# Designing a minibinder for a bacterial GATA-type domain-containing protein

The target is a GATA-type domain-containing protein from bacteria.

Target sequence: MTSTAGNSSRSPRPAAANPAPERGHPPALHQDGMLHLFYAGQPVPCPVGCGGTAEVVRVSTSDSGAGELWLECASCAQRQRYEVPRAGQAEKRSVSTALRAGRATWCPRHAAPVALTPRGRQLVCPACGVVFRD

Starting binder sequence: RRRLRRARRFARRIIEEIRRLFRRHGFDVSIKEVSIYEDENGDYYVEIIFFITSKKGKRKRITLAFYWYGDDEEILERIDWLLPLLLLNIIRNQ

Computed backbone of the complex, before any changes:
């Protein structure tokens, strides 16, 4: 196998690298930990641990073709890049399930959030009984 | 010239996938900019900047970027996987 030691300096790539953590800040979350939260549709904590939540601001591919997610903390604006490996079927199923729950989570009949409950291929509002087809 | 045309056509295909996926989940999508850069190998780096607007009017600016190197199916597979992750994050941060 031949190494890729010859870097291409002309490719337009994301220039940002993980900043060195400041003294007293924890390291960025482990990639696996962030990805599990992300796949499950849970809030992702700030990469430097400031107490805020991180939001995706950029999605890209790397030179190797791997996926990249760039997150920015809503509170402190710290950015962090995470490499996303190719998903297996279990990861794809987890994301699909989370999207279905999120897309069909809230009944539109209520100002307050009321979660819809699955019933077969239907989604039912437990508060008002309205039935939606998935 | 021909490769650039192919890369542009692929970028339009990706834009349609973005529109389809996000509109299906209740978001409005507007395309801000499409930039295509040629690299030293004759391939392309594509950046698509778009806004996603929720029903409540919250707007979020997103950049999608990828290398285009002639294999539409492989590139699509990677991007098609990443778009649901982005969507899920946007839904959960509303």
């Amino acid at each position: 196998m031949t190494s890729t030691a010859g870097n291409s300096s002309r490719s337009p790539r994301p220039a940002a690298a993980n900043p060195a953590p400041e003294r007293g800040h924890p390291p960025a979350l482990h990639q696996d930990g962030m990805l599990h939260l992300f796949y499950a549709g849970q809030p992702v904590p700030c990469p430097v641990g400031c107490g805020g939540t991180a939001e995706v601001v950029r999605v890209s591919t790397s030179d190797s073709g791997a996926g990249e997610l760039w997150l920015e903390c809503a509170s402190c604006a710290q950015r962090q890049r995470y490499e996303v490996p190719r998903a297996g079927q279990a990861e794809k199923r987890s994301v699909s399930t989370a999207l279905r729950a999120g897309r069909a989570t809230w009944c539109p009949r209520h100002a307050a959030p009321v979660a819809l409950t699955p019933r077969g291929r239907q989604l039912v509002c437990p508060a008002c009984g309205v039935v939606f087809r998935d | 010239r021909r490769r650039l045309r192919r890369a542009r056509r692929f970028a339009r295909r990706i834009i349609e996938e973005i529109r389809r996926l996000f509109r299906r989940h209740g978001f409005d999508v507007s395309i801000k900019e499409v930039s295509i850069y040629e690299d030293e190998n004759g391939d392309y780096y594509v950046e698509i900047i778009f806004f996603i607007t929720s029903k409540k009017g919250k707007r979020k600016r997103i950049t999608l970027a990828f290398y285009w190197y002639g294999d539409d199916e492989e590139i699509l597979e990677r991007i098609d996987w990443l778009l649901p992750l982005l969507l899920l994050n946007i839904i959960r941060n509303q």

All the structures and effects on binding described here are computer predictions, and none is a laboratory measurement.

## The last turns of the binder's second helix

Problem: Binder Leu88 rests against target Ala98 and Leu99, while Asn89 touches target Phe38 and Val56 and hydrogen-bonds to the Val56 backbone. Would you keep L88R+N89V or drop it?

Solution: Drop it; predicted binding suffers. The binder shifts, Arg88 finds no stable partner, and Val89 keeps only Phe38. Arginine probably suits the nonpolar patch poorly, and valine's side chain cannot hydrogen-bond.

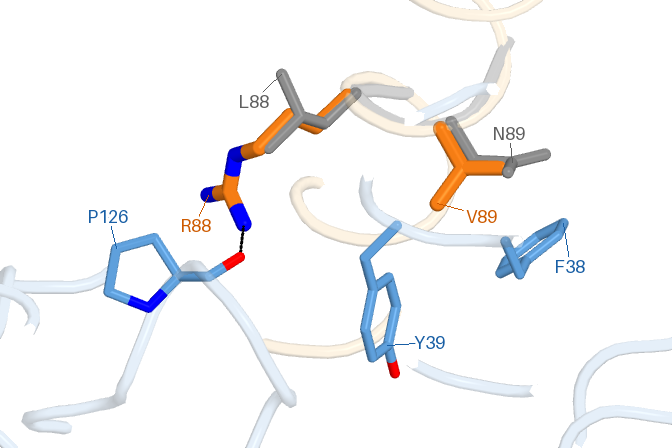
L88R+N89V near target Phe38 and Tyr39, with the old binder overlaid on the new pose; old side chains are gray, new ones orange and target residues blue. Throughout, dashed lines are the polar contacts of just the one model drawn; the text goes by what most predictions agree on, which may be fewer bonds.

Problem: Binder Leu85 contacts target Phe38 and Tyr39, and Leu86 contacts target Val56 and Val59. Does L85Y+L86I reduce affinity?

Solution: No, predicted affinity stays about level, and the parent sequence stands. Tyr85 also reaches target Leu35, Leu69 and Val84, but Ile86 loses Val56. The gains and losses may cancel.

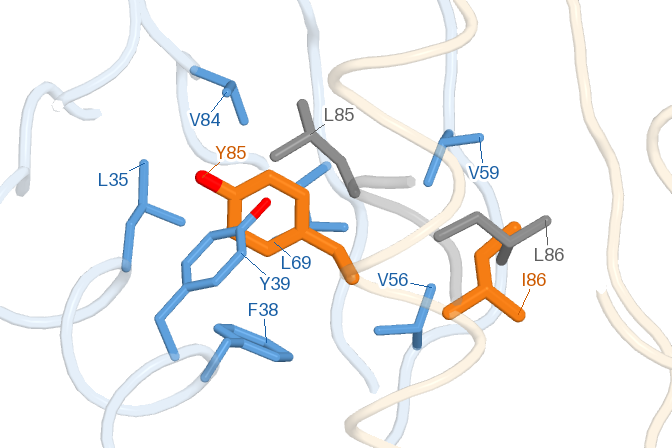
L85Y+L86I with target Leu35, Phe38, Tyr39, Val56, Val59, Leu69 and Val84.

## The third strand and the helix beside it

Problem: Binder Leu64, in the third strand, touches target Val59, and helical Glu74 forms a salt bridge with target Arg86. What's the verdict on L64M+E74D?

Solution: Neutral in the prediction, so neither is kept. Met64 only grazes Val59, suggesting that this contact is dispensable. Asp74, shorter but still acidic, preserves the bridge.

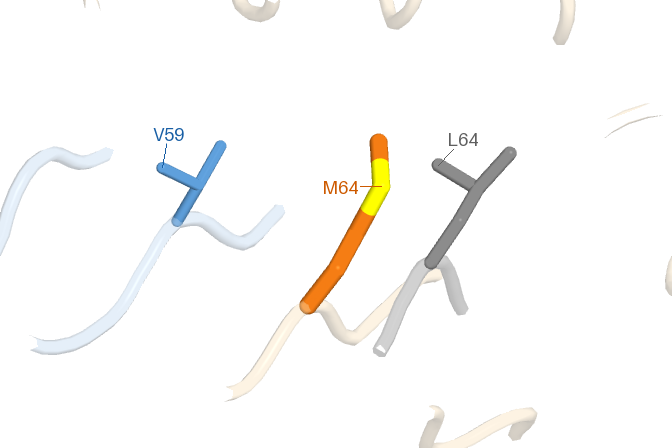
L64M beside target Val59.

Problem: Binder Tyr67 lies against target Ser62 and Asp63, its backbone bonded to Thr61. Leu85 meets target Phe38 and Tyr39. With Y67N+L85Y, would the binder hold on more firmly?

Solution: No, about as firmly in the model, and the parent sequence stays. Tyr85 again spreads across the hydrophobic patch, while Asn67 merely brushes Thr61. Extra contact has not yielded an overall gain.

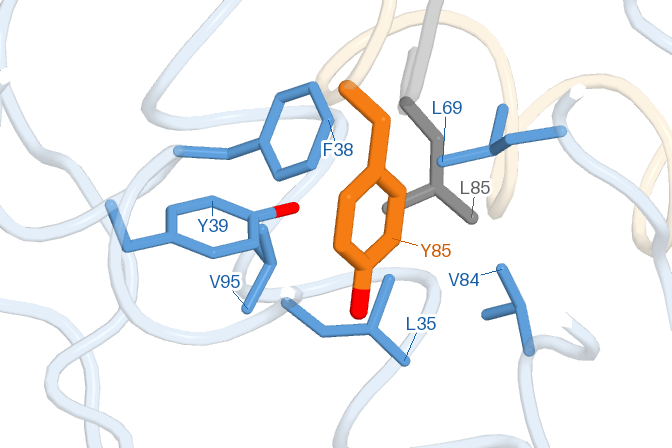
L85Y among target Leu35, Phe38, Tyr39, Leu69, Val84 and Val95.

Problem: Consider again binder Glu74, paired with target Arg86, and Leu85, against target Phe38 and Tyr39. Is E74Y+L85V worth making?

Solution: Probably not; binding is predicted to fall. Tyr74 has no lasting target contact. Val85 keeps both aromatic partners and adds target Val95, but binder Asn89 lets go of Val56. Losing the charge pair and shrinking a hydrophobic side chain could both contribute.

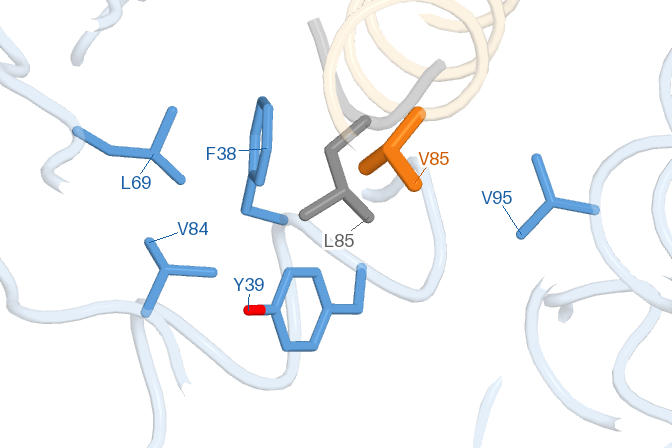
L85V with target Phe38, Tyr39, Leu69, Val84 and Val95.

Problem: Binder Leu82 nestles among target Val59, Gly67 and Val84, and Leu87 touches target Leu99. Would you keep L82G+L87Y?

Solution: Drop it; predicted binding is far weaker. Gly82 scarcely reaches Val59, and Tyr87 loses Leu99. Glycine likely leaves a cavity and destabilizes the helix, though the tyrosine may share the blame.

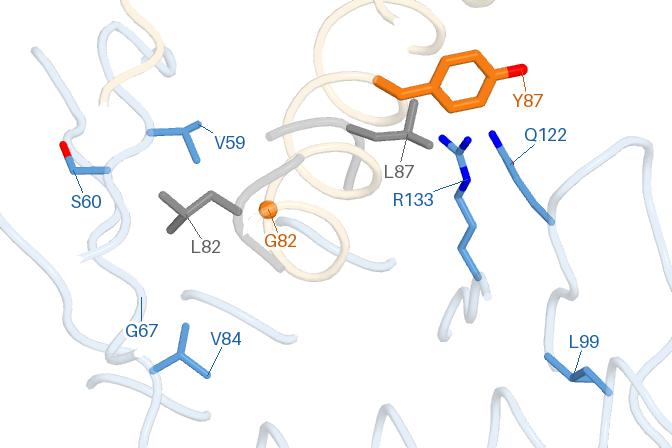
L82G+L87Y with target residues including Val59, Gly67, Val84 and Leu99.

## Around target Glu55 and Leu99

Problem: Binder Lys58, in the third strand, grazes target Glu55, which Asn93 touches from the helix end. Does K58E+N93D reduce affinity?

Solution: Yes, the model has it falling, so both are discarded. Neither acid settles against the target, and binder Lys60 and Glu74 lose their salt bridges. Repulsion from the negative Glu55 is a plausible cause.

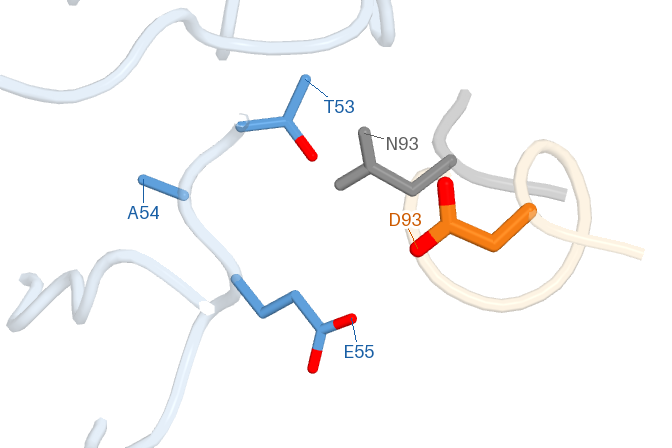
N93D near target Thr53, Ala54 and Glu55.

Problem: Binder Leu64 touches target Val59, and Pro84, within the second helix, touches target Val95 and Leu99. What's the verdict on L64A+P84R?

Solution: Favourable: predicted binding improves, and this design becomes the parent sequence. Ala64 hardly reaches Val59 and Arg84 keeps only Leu99, so the contacts do not explain the gain. Removing proline may regularize the helix by restoring a backbone hydrogen bond, but neither mutation is tested alone.

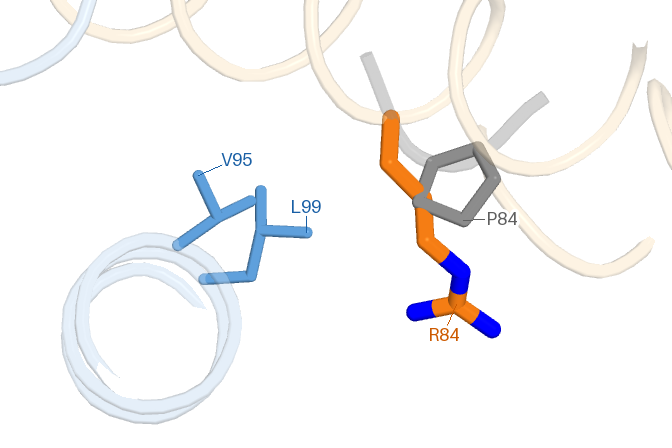
P84R beside target Val95 and Leu99.

Problem: Binder Tyr67 still meets target Thr61, Ser62 and Asp63, and Leu88 now touches target Val95, Ala98 and Leu99. Would Y67F+L88R give a firmer hold?

Solution: No, the predicted hold is weaker, and the design is dropped. Phe67 preserves the tyrosine's contacts, whereas Arg88 again goes unpartnered. Both designs containing L88R fare worse, which suggests that charge is unwelcome there.

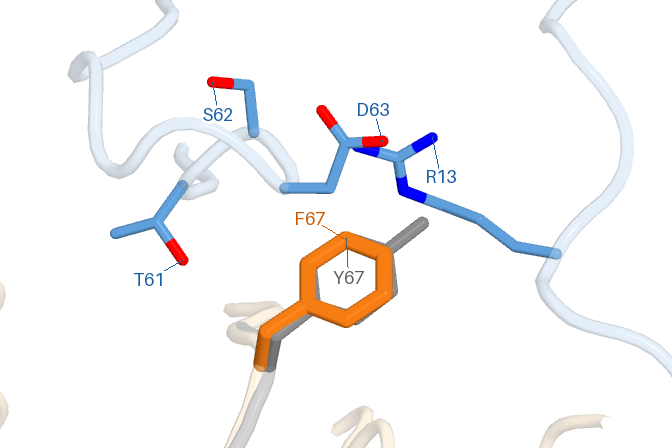
Y67F near target Thr61, Ser62 and Asp63, with the old binder overlaid on the new pose.

Problem: Binder Arg61, in the third strand, just brushes target Val57, while Leu88 covers target Val95, Ala98 and Leu99. Is R61Q+L88I worth making?

Solution: Not for binding; little change is expected, so the parent sequence remains. Gln61 is equally peripheral. Ile88 keeps Val95 and Leu99 and trades Ala98 for target Gly41, consistent with a site that accepts similar hydrophobic shapes.

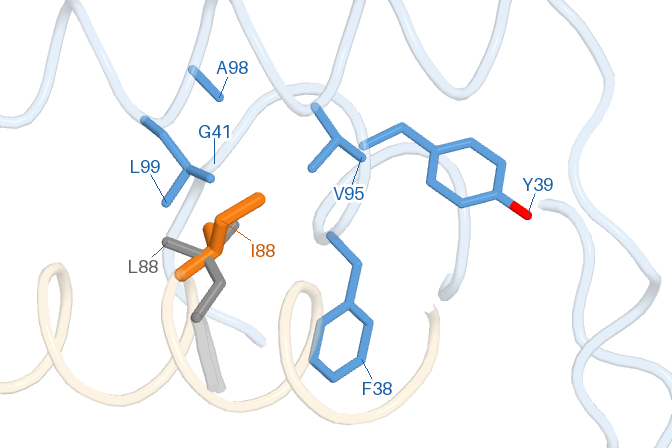
L88I with target Phe38, Tyr39, Gly41, Val95, Ala98 and Leu99.

Problem: Binder Tyr37, in the first strand, leans on target Pro14, and Leu87 on target Leu99. Would you keep Y37R+L87V?

Solution: Either way, predicted binding hardly moves, and the design is set aside. Arg37 loses the proline, apparently at little cost. Val87 is smaller than leucine but still supplies a nonpolar contact to Leu99.

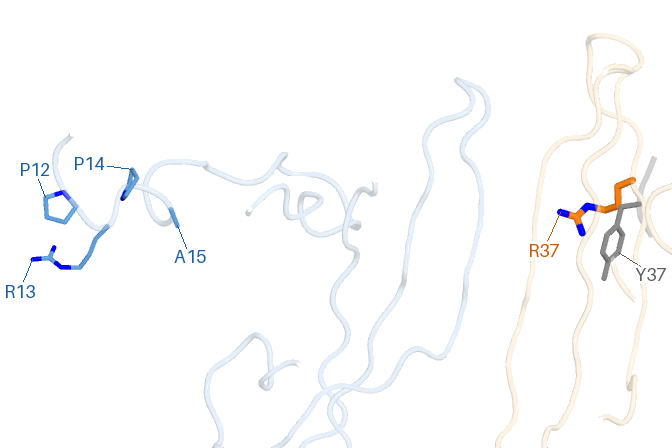
Y37R near target Pro12, Arg13, Pro14 and Ala15.

## The target's edge strand and the surfaces flanking it

Problem: Binder Tyr45, in the second strand, hydrogen-bonds to target Arg58, and Arg84 touches target Leu99. Does Y45R+R84E reduce affinity?

Solution: No, computed affinity is much the same, and the parent sequence is retained. Arg45 sits near the like-charged Arg58 but bonds to the target's Thr61 backbone, perhaps compensating. Glu84 still touches Leu99, so positive charge seems unnecessary at that position.

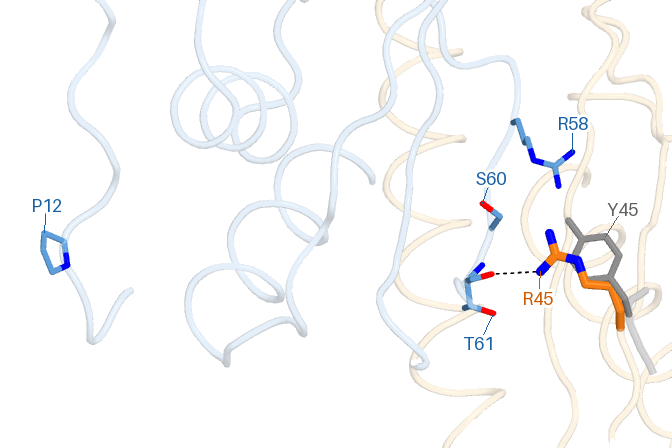
Y45R with target Pro12, Arg58, Ser60 and Thr61.

Problem: Binder Lys60 forms a salt bridge with target Glu55 and bonds to the Val56 backbone. Arg92 touches target Gly41 and bonds to the Tyr39 backbone. What's the verdict on K60R+R92Y?

Solution: Neutral by prediction, so neither is adopted. Both hydrogen bonds disappear, but Arg60 preserves the bridge, and Tyr92 lies along target Gly41, Arg103 and Ala104. The ring's added surface may offset the losses.

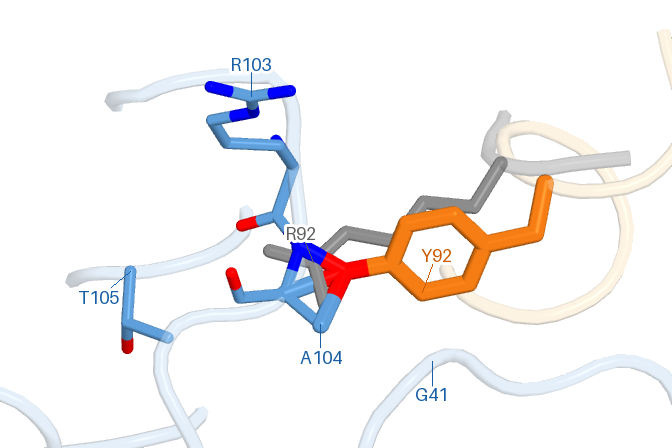
R92Y near target Gly41, Arg103, Ala104 and Thr105, with the old binder overlaid on the new pose.

Problem: Binder Thr63 pairs backbone to backbone with target Val57 and Val59 and touches Arg58. Leu86 contacts target Val56 and Val59. Would T63M+L86I tighten the grip?

Solution: No, the modelled grip is similar, and the parent sequence stays. Both replacements keep those contacts. Strand pairing uses main-chain atoms, which likely explains why such a different side chain is tolerated at 63.

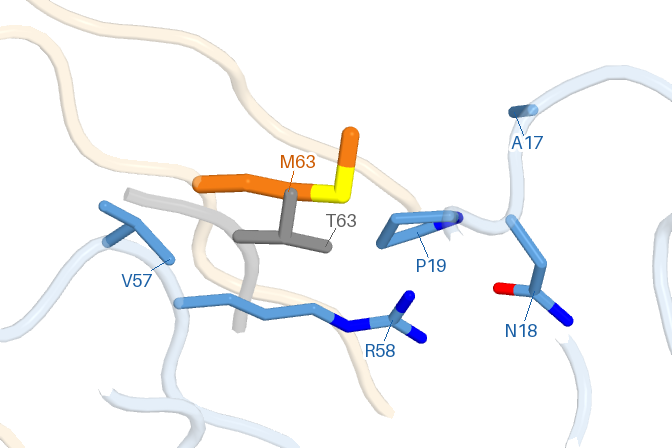
T63M with target Ala17, Asn18, Pro19, Val57 and Arg58.

Problem: Binder Glu47, in the second strand, forms a salt bridge with target Arg58, and helical Leu83 skims target Val59. Is E47Q+L83M worth making?

Solution: Not for binding, which is expected to stay about level; neither is carried forward. Gln47 hydrogen-bonds to Arg58 instead, and Met83 remains marginal. A neutral polar partner seems sufficient for this arginine.

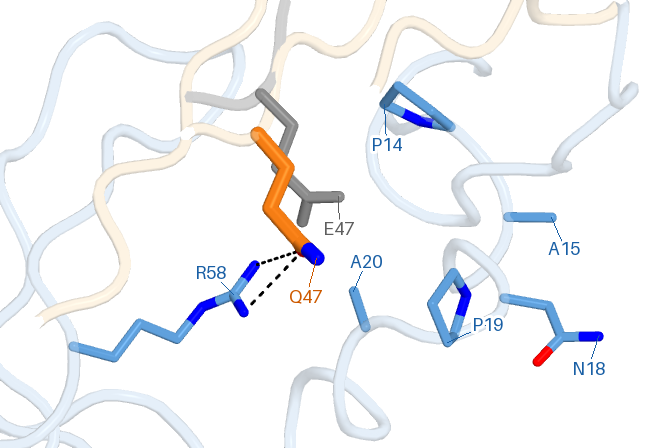
E47Q with target residues including Asn18, Pro19 and Arg58.

Problem: Binder Tyr67 contacts target Thr61, Ser62 and Asp63, and Arg84 contacts target Leu99. Would you keep Y67W+R84M?

Solution: It makes little difference to predicted binding, so the parent sequence stands. Trp67 reproduces the tyrosine's contacts, and Met84 adds target Val95 and Ser96. Arginine, glutamate and methionine all appear workable at 84, fitting the idea that removing proline matters more than the choice of replacement.

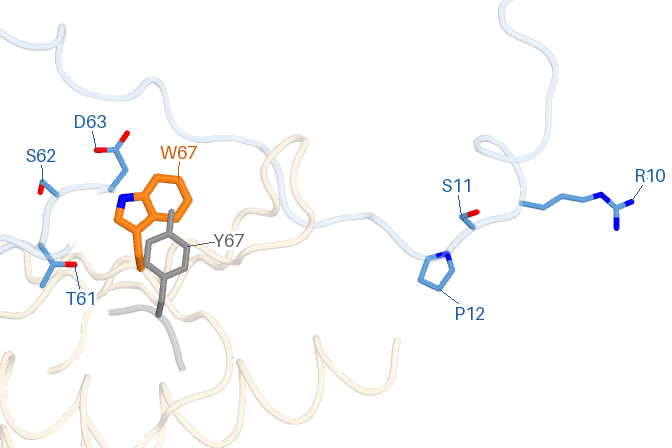
Y67W with target residues including Thr61, Ser62 and Asp63.

Problem: Binder Ile62, in the third strand, touches target Val57, and helical Trp81 lies against target Ala87, Glu91, Lys92 and Val95. Does I62L+W81H reduce affinity?

Solution: No, it raises predicted affinity, and both mutations are kept. Leu62 retains Val57, while His81 keeps the tryptophan's partners and adds a hydrogen bond to Glu91. The binder shifts, bringing its Leu85 against target Val95. A smaller, polar ring may suit this partly charged site, although I62L could also contribute.

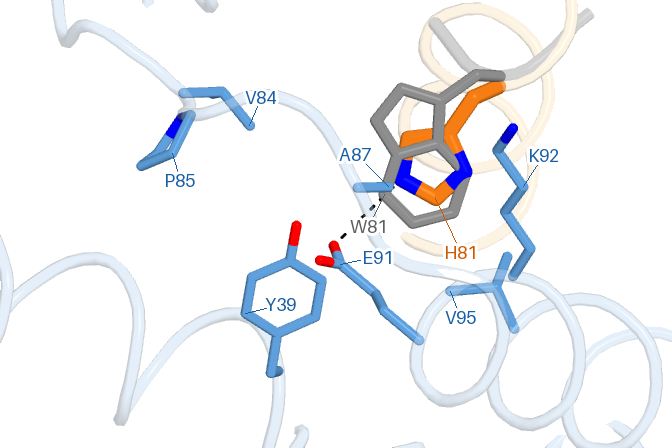
W81H with target residues including Ala87, Glu91, Lys92 and Val95.

## What this target wants from a binder

The best design carries I62L+L64A+W81H+P84R. It is predicted to bind far better than the starting binder, with a confidently modelled interface.

Final binder sequence: RRRLRRARRFARRIIEEIRRLFRRHGFDVSIKEVSIYEDENGDYYVEIIFFITSKKGKRKRLTAAFYWYGDDEEILERIDHLLRLLLLNIIRNQ

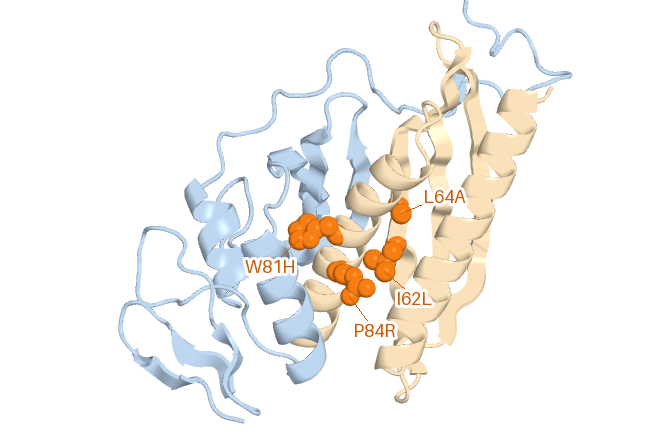
The whole final complex, with the target pale blue, the binder pale orange and side chains that differ from the start as orange spheres.

The predictions favor a binder that pairs a strand with the target's edge strand and lays a helix across the neighbouring hydrophobic surface. Binder positions 63 and 65 supply backbone hydrogen bonds to target Val57, Val59 and Thr61, with some freedom in the side chains at 63 and 64.

On the helix, they favor hydrophobic residues at 82 and 85 through 88, covering target Phe38, Tyr39, Val56, Val59, Val95 and Leu99. Leucine serves at all of these, and histidine at 81 can combine surface contact with a bond to target Glu91. Around the rim, the preferred designs keep Asn89 by the target's Val56 backbone, a basic residue at 60 for target Glu55, an acid at 74 for target Arg86, and a hydrogen-bond acceptor at 47 for target Arg58.

The predictions argue against glycine at 82, arginine at 88, acids near target Glu55 and, more tentatively, proline at 84. Because every mutation is tested in a pair, each of these preferences remains an inference.